A three-helix minibinder against a Sel1 repeat-containing protein

The surface covered by the binder was a helical face of a Sel1 repeat-containing protein from Gammaproteobacteria, where aromatic and aliphatic side chains lay among polar and charged ones. All structures and binding effects described here were predicted by computation, and none was measured.

Target sequence: MNRAGRTLLMGCLLLTTPLPGLAGGNSLLIPATSRCVLDTRPEDLEQALAQCRDLADGGDAQAQFELGEFFYAGQGRAKDLPQAVHWYEQASLQGHAEAQLRLGTLFWHGEGVPANQVQAYIVLKMAAVNGAEDALDSADEVAEGMSREQMEQANRVLGEIFRNYLQELQASDLRSPFAPLP

Starting binder, 68 residues: MEEISKEELEKLVKFLVILYKGDVEELGKEPDEEDIEALKELRELVKDGIFKKELIDIVEELVDKYAK

Here is the predicted structure of the unmutated complex.
Amino acid sequence: MNRAGRTLLMGCLLLTTPLPGLAGGNSLLIPATSRCVLDTRPEDLEQALAQCRDLADGGDAQAQFELGEFFYAGQGRAKDLPQAVHWYEQASLQGHAEAQLRLGTLFWHGEGVPANQVQAYIVLKMAAVNGAEDALDSADEVAEGMSREQMEQANRVLGEIFRNYLQELQASDLRSPFAPLP
Amino acid sequence: MEEISKEELEKLVKFLVILYKGDVEELGKEPDEEDIEALKELRELVKDGIFKKELIDIVEELVDKYAK
Repeated sequence: MNRAGRTLLMGCLLLTTPLPGLAGGNSLLIPATSRCVLDTRPEDLEQALAQCRDLADGGDAQAQFELGEFFYAGQGRAKDLPQAVHWYEQASLQGHAEAQLRLGTLFWHGEGVPANQVQAYIVLKMAAVNGAEDALDSADEVAEGMSREQMEQANRVLGEIFRNYLQELQASDLRSPFAPLP
Repeated sequence: MEEISKEELEKLVKFLVILYKGDVEELGKEPDEEDIEALKELRELVKDGIFKKELIDIVEELVDKYAK
């Protein structure tokens, strides 16, 4: 299927302006049968995993988080920490606060990744920024084991993340008084 | 014209509060000059918007304390 055929198909079938929450995990208009549901019967688990994997591969941050939870818990099987870290990272990159909280905890304790208090502190602070405010208590606990120099390093990284994000938001606002009118 | 959304501005304010608490309360440092400039820019963005009074008060408090 060529590029023109794909564009026409999307134009005809998918010309609703996406709400910001529909990309990457908001299920406001998604039918329940397309949600990631892994709390299911054992005989249905393989089908549920396939569905959740399709959603997660498509960028659904909540499905990515749910897969992370599944692999972390093991559900009567051995934990798969590399897969848990992978999916938590994918959801975290989209700002999923609870995934960031989980990922920060994994860095703190060295589960599936080498222990790294600076990374844990940074990711936990980001979780709080994104709405998991109880992550600040966890960040305080991590900080008790950090040197002053490590804290300074972490705060510099957080400052860079903040300033880069602010600059990106301001750059997307190109309709300033100096921009040509259409 | 694409504006920064209300939700993004609220997140930026929360982020800045978290940064300043880390430097001031945890390290006993003053914020660096780049973060103070970002605070002034953020103040201008929230001044003209419709935001919760609590967020506006927080930004003004930070400006009064660090960026007069």

The binder's first helix lay across target Val129, Leu158, Phe162 and Leu166, and its second reached target Arg163. Each mutant was made from, and compared with, the best design so far, called the reference.

The first mutant changed binder phenylalanine 15 to alanine. Its ring had projected from the first helix against target Met126, Val129, Leu158, Ile161 and Phe162. The predicted outcome, relative to the reference, was a large loss of binding. Alanine reached only Val129 and Phe162, suggesting that a methyl group left much of this hydrophobic site unfilled.

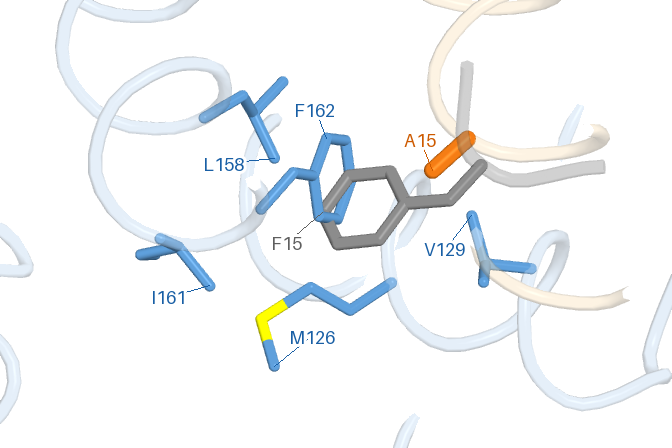
Phenylalanine 15 to alanine, with the old side chain gray, the new one orange, and target Met126, Val129, Leu158, Ile161 and Phe162 blue. Here and below, any dashes link polar atoms that lie close in one sampled model; the discussion ignores those that don't recur across predictions.

Binder lysine 11, which lay against target Val129 and hydrogen-bonded to Asn130, was changed to phenylalanine. This seemed to hurt predicted binding greatly. The mutant could not be placed reliably, so its contacts gave no explanation, although a phenyl ring cannot replace lysine's hydrogen bond.

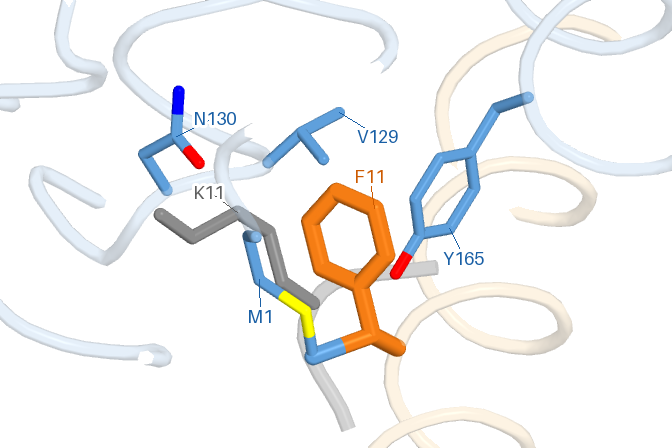
Lysine 11 to phenylalanine, with target Val129, Asn130 and Tyr165.

Changing binder leucine 12 to phenylalanine enlarged a residue nestled among target Phe162, Tyr165, Leu166 and Leu169. In the model, this left the binder far worse at binding. No dependable arrangement of the complex emerged; possibly the rigid ring was too bulky for a space that accommodated leucine.

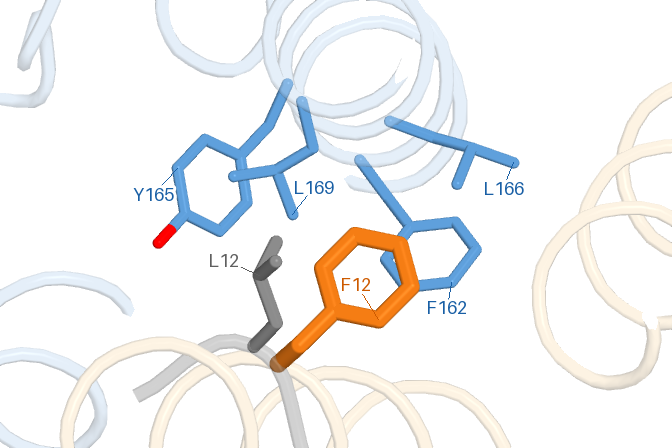
Leucine 12 to phenylalanine, with target Phe162, Tyr165, Leu166 and Leu169.

Binder glutamate 3 to lysine was paired with lysine 14 to tyrosine. Glu3 had grazed target Asp173, while Lys14 had touched target Val129 and formed a salt bridge with Glu133. Predicted engagement with the target faded sharply. Lys3 brushed target Leu174, and Tyr14 kept the Val129 contact without the bridge. Losing that charge pair may have mattered, but the edits were not tested apart.

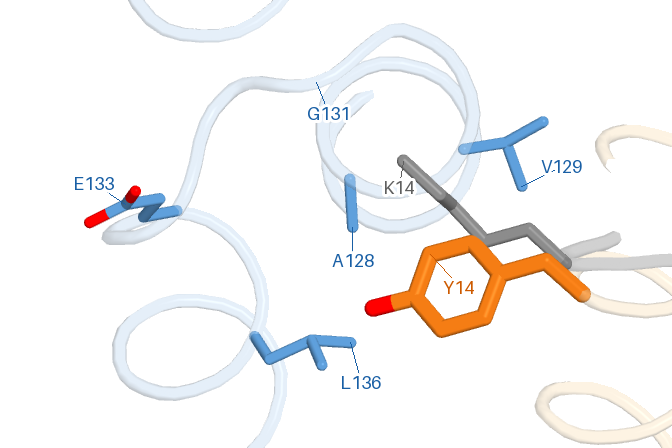
Lysine 14 to tyrosine, with target Val129, Glu133 and Leu136.

The next mutant combined binder aspartate 23 to glutamate with alanine 67 to leucine. Asp23 had hydrogen-bonded to target Asn155, and Ala67 had made no lasting contact. The computed result was a loss of binding. Glu23 rested on Asn155 without the hydrogen bond, Leu67 found no steady partner, and binder Glu8 left target Leu169. These changes did not single out a cause.

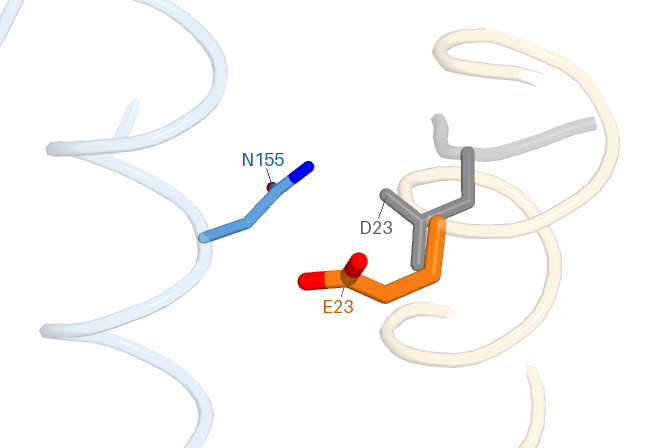
Aspartate 23 to glutamate, with target Asn155.

Binder leucine 19 to tyrosine came with alanine 38 to isoleucine. Both old residues had touched target Phe162, and Leu19 also met Leu158 and Gly159. The pair seemed to harm modelled binding severely. The binder shifted, with Tyr19 losing Phe162 and Ile38 meeting target Phe162, Arg163 and Leu166. Added bulk at either position may have disturbed a close fit.

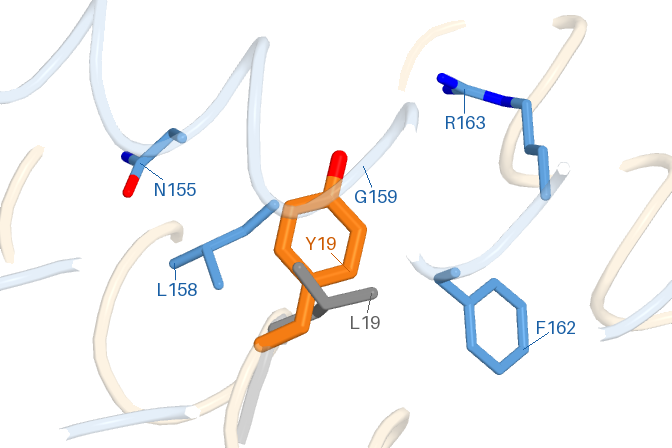
Leucine 19 to tyrosine, with target Leu158, Gly159 and Phe162.

Binder glutamate 8 to aspartate was joined by glutamate 34 to isoleucine. Glu8 had leaned on target Leu169, and Glu34 had formed a salt bridge with target Arg163. The mutant appeared worse at binding in the model. Asp8 kept Leu169 and hydrogen-bonded to target Tyr165, whereas Ile34 had no stable contact. Giving up the bridge with nothing in its place was a plausible cause, though not an isolated one.

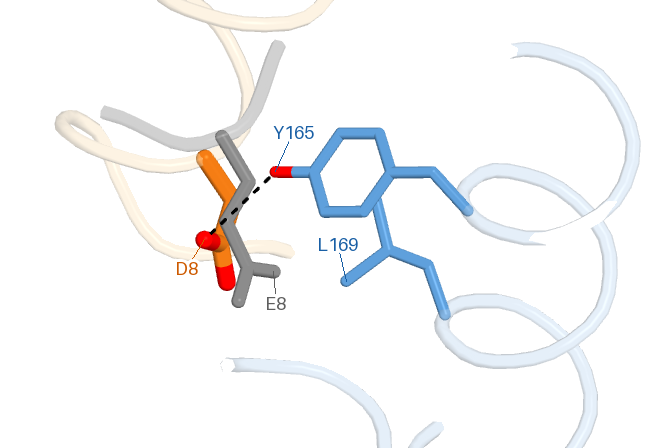
Glutamate 8 to aspartate, with target Tyr165 and Leu169.

In the binder's third helix, glutamate 60, which had no persistent target contact, was changed to methionine. Engagement was predicted to strengthen, and this mutant became the reference. Met60 itself only skimmed target Leu166 and Gln170, but the binder moved, bringing its Val59 onto Leu166 and its Val63 onto target Phe162, with a backbone hydrogen bond to Arg163. Binder Glu34 lost its salt bridge, and Glu8 left target Leu169. Replacing a charge with a flexible nonpolar chain probably let the third helix settle against the hydrophobic surface, outweighing those losses.

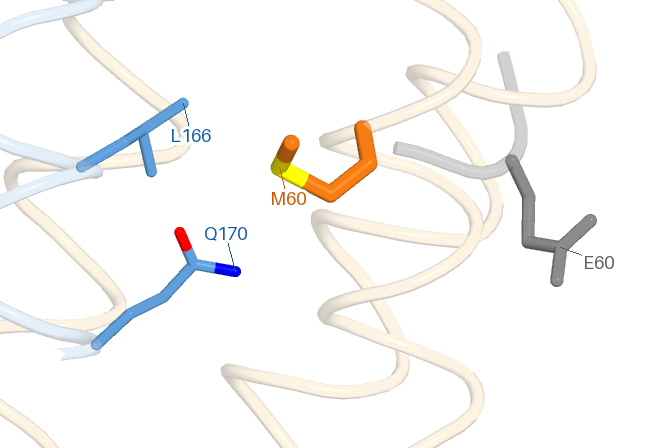
Glutamate 60 to methionine, with target Leu166 and Gln170 and the old binder superimposed on the new pose.

Binder glutamate 8 to aspartate was then combined with glycine 22 to alanine. The old residues had lightly touched target Tyr165 and Asn155, respectively. Against the new reference, the prediction was a large loss. Asp8 hydrogen-bonded to Tyr165 and Ala22 grazed target Tyr121 and Asn155, while binder Val63 and Tyr66 lost backbone hydrogen bonds to target Arg163. The added methyl group may have altered how the binder sat, but the local contacts did not explain so large an effect.

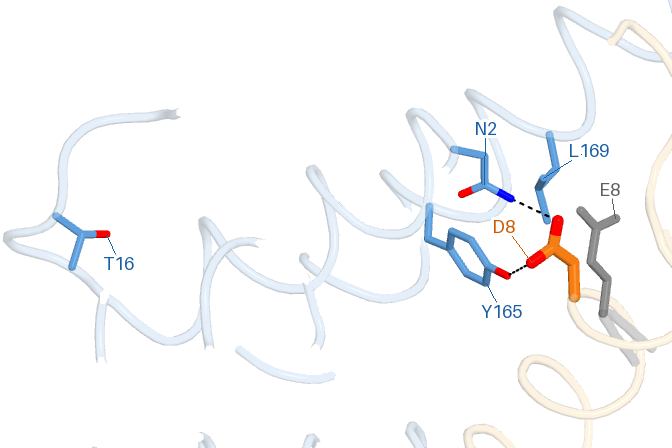
Glutamate 8 to aspartate, with target Thr16, Tyr165 and Leu169.

Binder glutamate 8 to lysine accompanied tyrosine 66 to valine. Glu8 had just reached target Tyr165, and Tyr66 had shared a backbone hydrogen bond with target Arg163. Together they seemed to damage predicted binding badly. The binder's placement became uncertain, leaving no way to distinguish the charge reversal from the introduction of valine, a poor helix former.

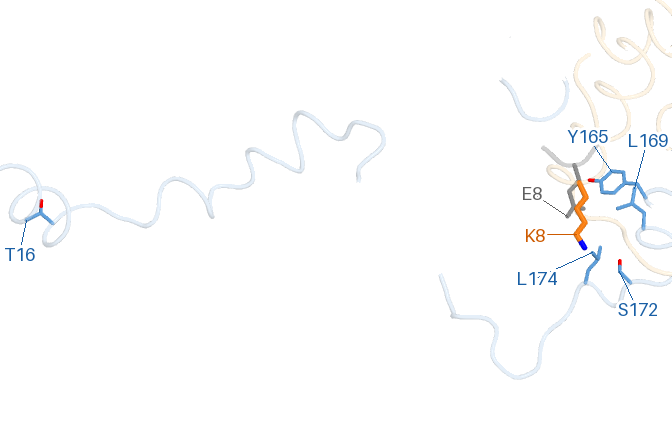
Glutamate 8 to lysine, with target Tyr165, Leu169 and Leu174.

Binder methionine 1 to glutamine was paired with aspartate 23 to alanine. Met1 had lacked a steady partner, and Asp23 had hydrogen-bonded to target Asn155. The model made this mutant better at binding, and it became the reference, carrying both edits forward. Gln1 brushed target Asp173, and Ala23 made no lasting contact. Binder Ile18 gained target Ala128, Val129 and Leu136, although Leu19 left target Gly159 and the backbone bonds from Val63 and Tyr66 to target Arg163 disappeared. Closer packing of the first helix, perhaps aided by helix-favoring alanine, could explain the gain, but neither edit could be credited alone.

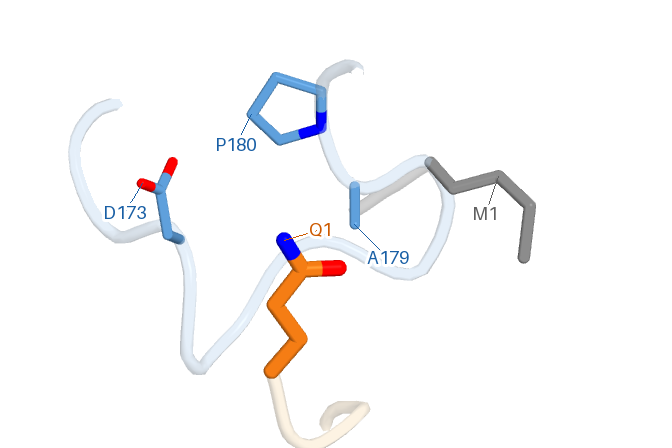
Methionine 1 to glutamine, with target Asp173, Ala179 and Pro180 and the old binder superimposed on the new pose.

Binder leucine 27 to tyrosine came with lysine 53 to serine. Leu27 had rested on target Met151, Glu152 and Asn155, with a backbone hydrogen bond to Arg148; Lys53 had no regular contact. Computed engagement fell steeply. Tyr27 kept the backbone bond and hydrogen-bonded to Glu152 but lost Met151 and Asn155, while Ser53 remained unengaged. Binder Ile56 also left target Leu166, and Asp57 lost its hydrogen bond to target Gln170. The new polar bond apparently could not repay the lost packing, though the serine may have contributed.

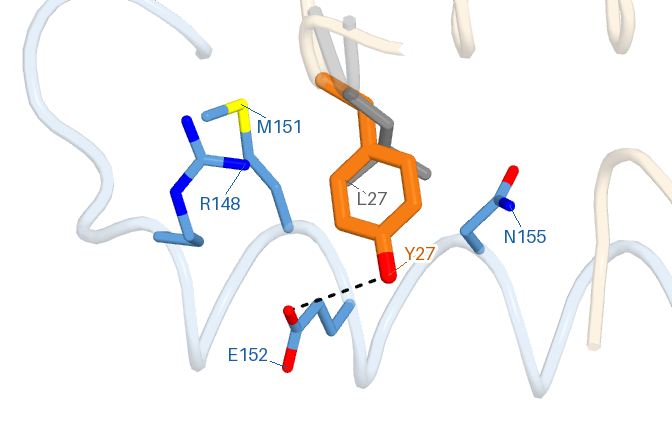
Leucine 27 to tyrosine, with target Arg148, Met151, Glu152 and Asn155.

Binder glutamate 26 to phenylalanine replaced a residue that hydrogen-bonded to target Tyr121, touched Met151 and sat near the like charge of Asp140. The predicted outcome was a loss. The ring lay against target Asp140, Ala143 and Met151, binder Glu25 now approached Asp140, and binder Asp57 lost its bond to target Gln170. The Tyr121 hydrogen bond was probably worth more than the added packing, especially as repulsion had merely passed to a neighbor.

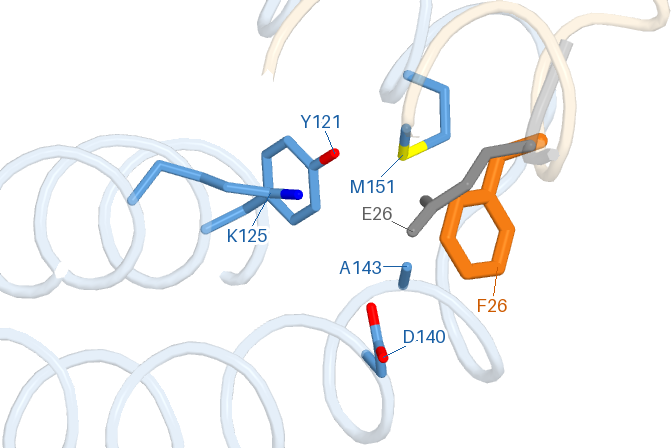
Glutamate 26 to phenylalanine, with target Tyr121, Asp140, Ala143 and Met151.

At the binder's ends, glutamate 2 to serine was combined with lysine 68 to arginine. Glu2 had lain against target Arg3, and Lys68 had skimmed target Arg156 and Arg163. The edits seemed not to matter for predicted binding and were not kept. Ser2 grazed target Arg175 and Arg68 retained lysine's light contacts, suggesting that these termini contributed little.

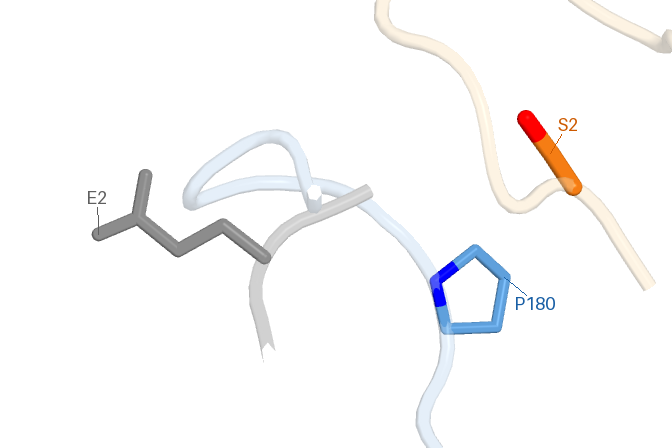
Glutamate 2 to serine, with target Pro180 and the old binder superimposed on the new pose.

Binder leucine 16 to histidine was joined by phenylalanine 51 to tyrosine. Leu16 had pressed on target Phe162, while Phe51 had brushed target Pro177 and Phe178. In the model, the binder appeared far worse at binding. There was no trustworthy complex to inspect. A polar histidine beside Phe162 was a reasonable suspect, but an unproven one.

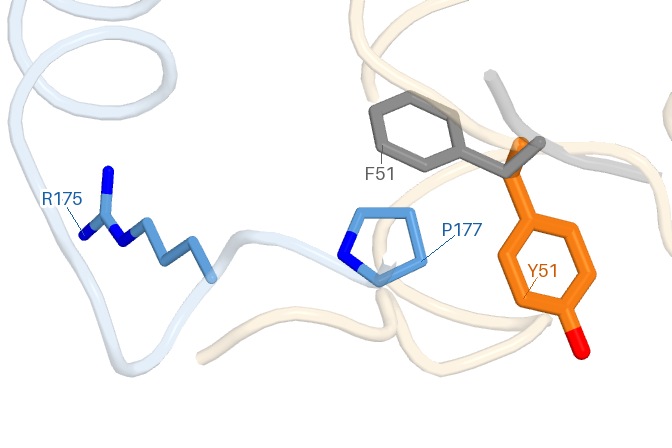
Phenylalanine 51 to tyrosine, with target Arg175 and Pro177 and the mutant superimposed on the earlier design's pose.

Binder glutamine 1, in glancing contact with target Asp173, was changed to arginine. Engagement was predicted to hold steady, and the reference was retained. Arg1 found no consistent partner. This tolerance hinted that the earlier paired gain had owed more to Ala23 than to glutamine itself.

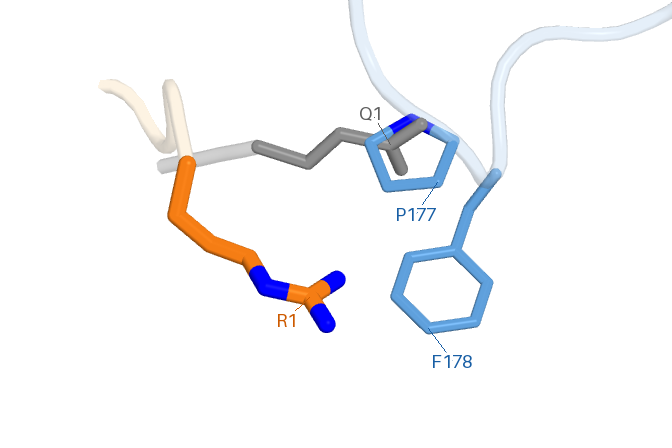
Glutamine 1 to arginine, with target Pro177 and Phe178 and the old binder superimposed on the new pose.

Binder glutamate 8 to aspartate was next made alone. In this reference, Glu8 lay against target Tyr165 and hydrogen-bonded to it. The computed outcome was a wash, and glutamate stayed. The shorter Asp8 scarcely reached Tyr165, so that bond seemed dispensable. This cast suspicion on Ile34 and Ala22, the edit's earlier companions, although those mutants had different backgrounds.

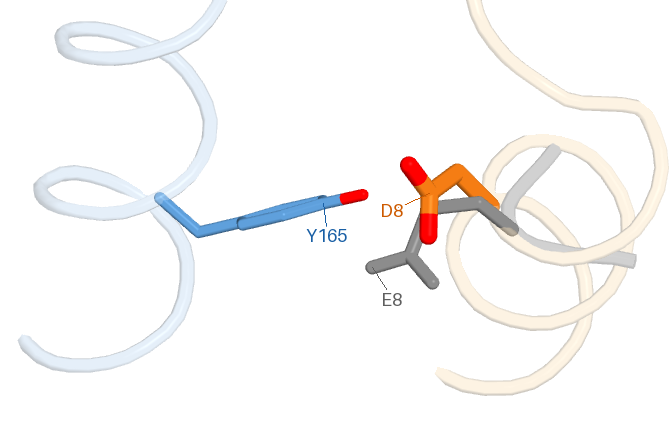
Glutamate 8 to aspartate, with target Tyr165.

Binder glutamate 3 to glutamine was paired with leucine 19 to proline. Glu3 had touched target Pro177, and Leu19 had rested on target Leu158 and Phe162. The pair seemed to hurt predicted binding greatly. No reliable placement was found. Proline lacks the amide hydrogen that a helix needs, so distortion of the first helix was the likelier explanation.

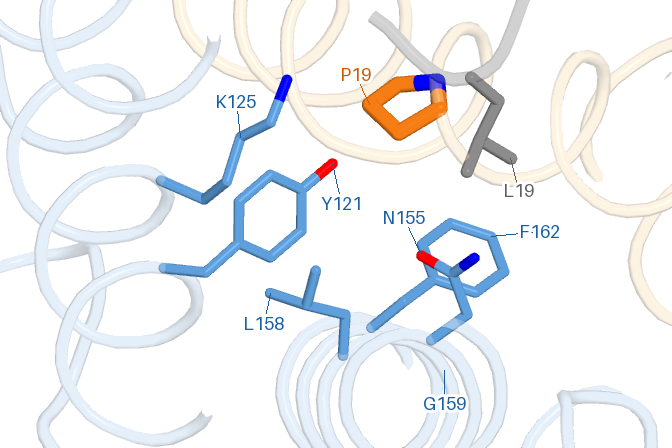
Leucine 19 to proline, with target Leu158, Gly159 and Phe162.

The best design overall carried methionine 1 to glutamine, aspartate 23 to alanine and glutamate 60 to methionine. It was predicted to bind far better than the starting binder, and its interface was modelled with confidence.

Final sequence: QEEISKEELEKLVKFLVILYKGAVEELGKEPDEEDIEALKELRELVKDGIFKKELIDIVMELVDKYAK

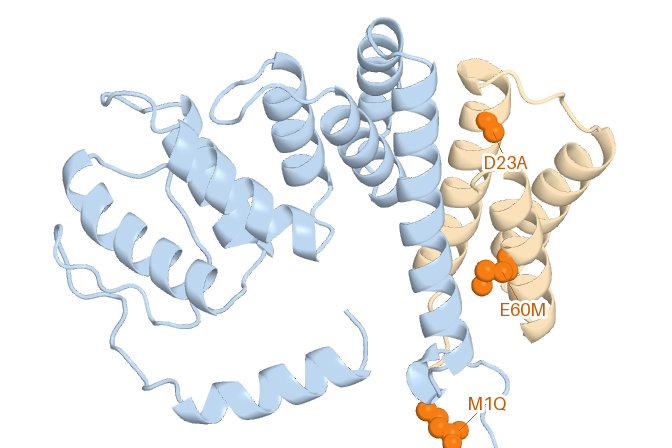
The whole final complex, with the target pale blue, the binder pale orange and the side chains that differ from the start as orange spheres.

The predictions favored a closely fitted nonpolar face around target Phe162, with a large aromatic residue at binder position 15 and leucines at 12, 16 and 19, extended by Ile18 against target Val129 and Leu136. The evidence was most direct at 12 and 15, which were edited alone. They also favored methionine over glutamate at binder position 60, with the third helix's Val59 and Val63 lying against target Leu166 and Phe162.

Around that core, the preferred binder kept Lys11 for target Asn130 and Glu26 for target Tyr121 and, on the weaker evidence of paired edits, Lys14 for target Glu133, Leu27 for target Met151, and the small Gly22 and Ala23. Binder positions 1, 2 and 68 tolerated the changes tried, and position 8 accepted aspartate. The predictions argued against shrinking Phe15, putting histidine or proline into the first helix's nonpolar face, or replacing its contacting leucines, lysines and Glu26 with aromatic rings.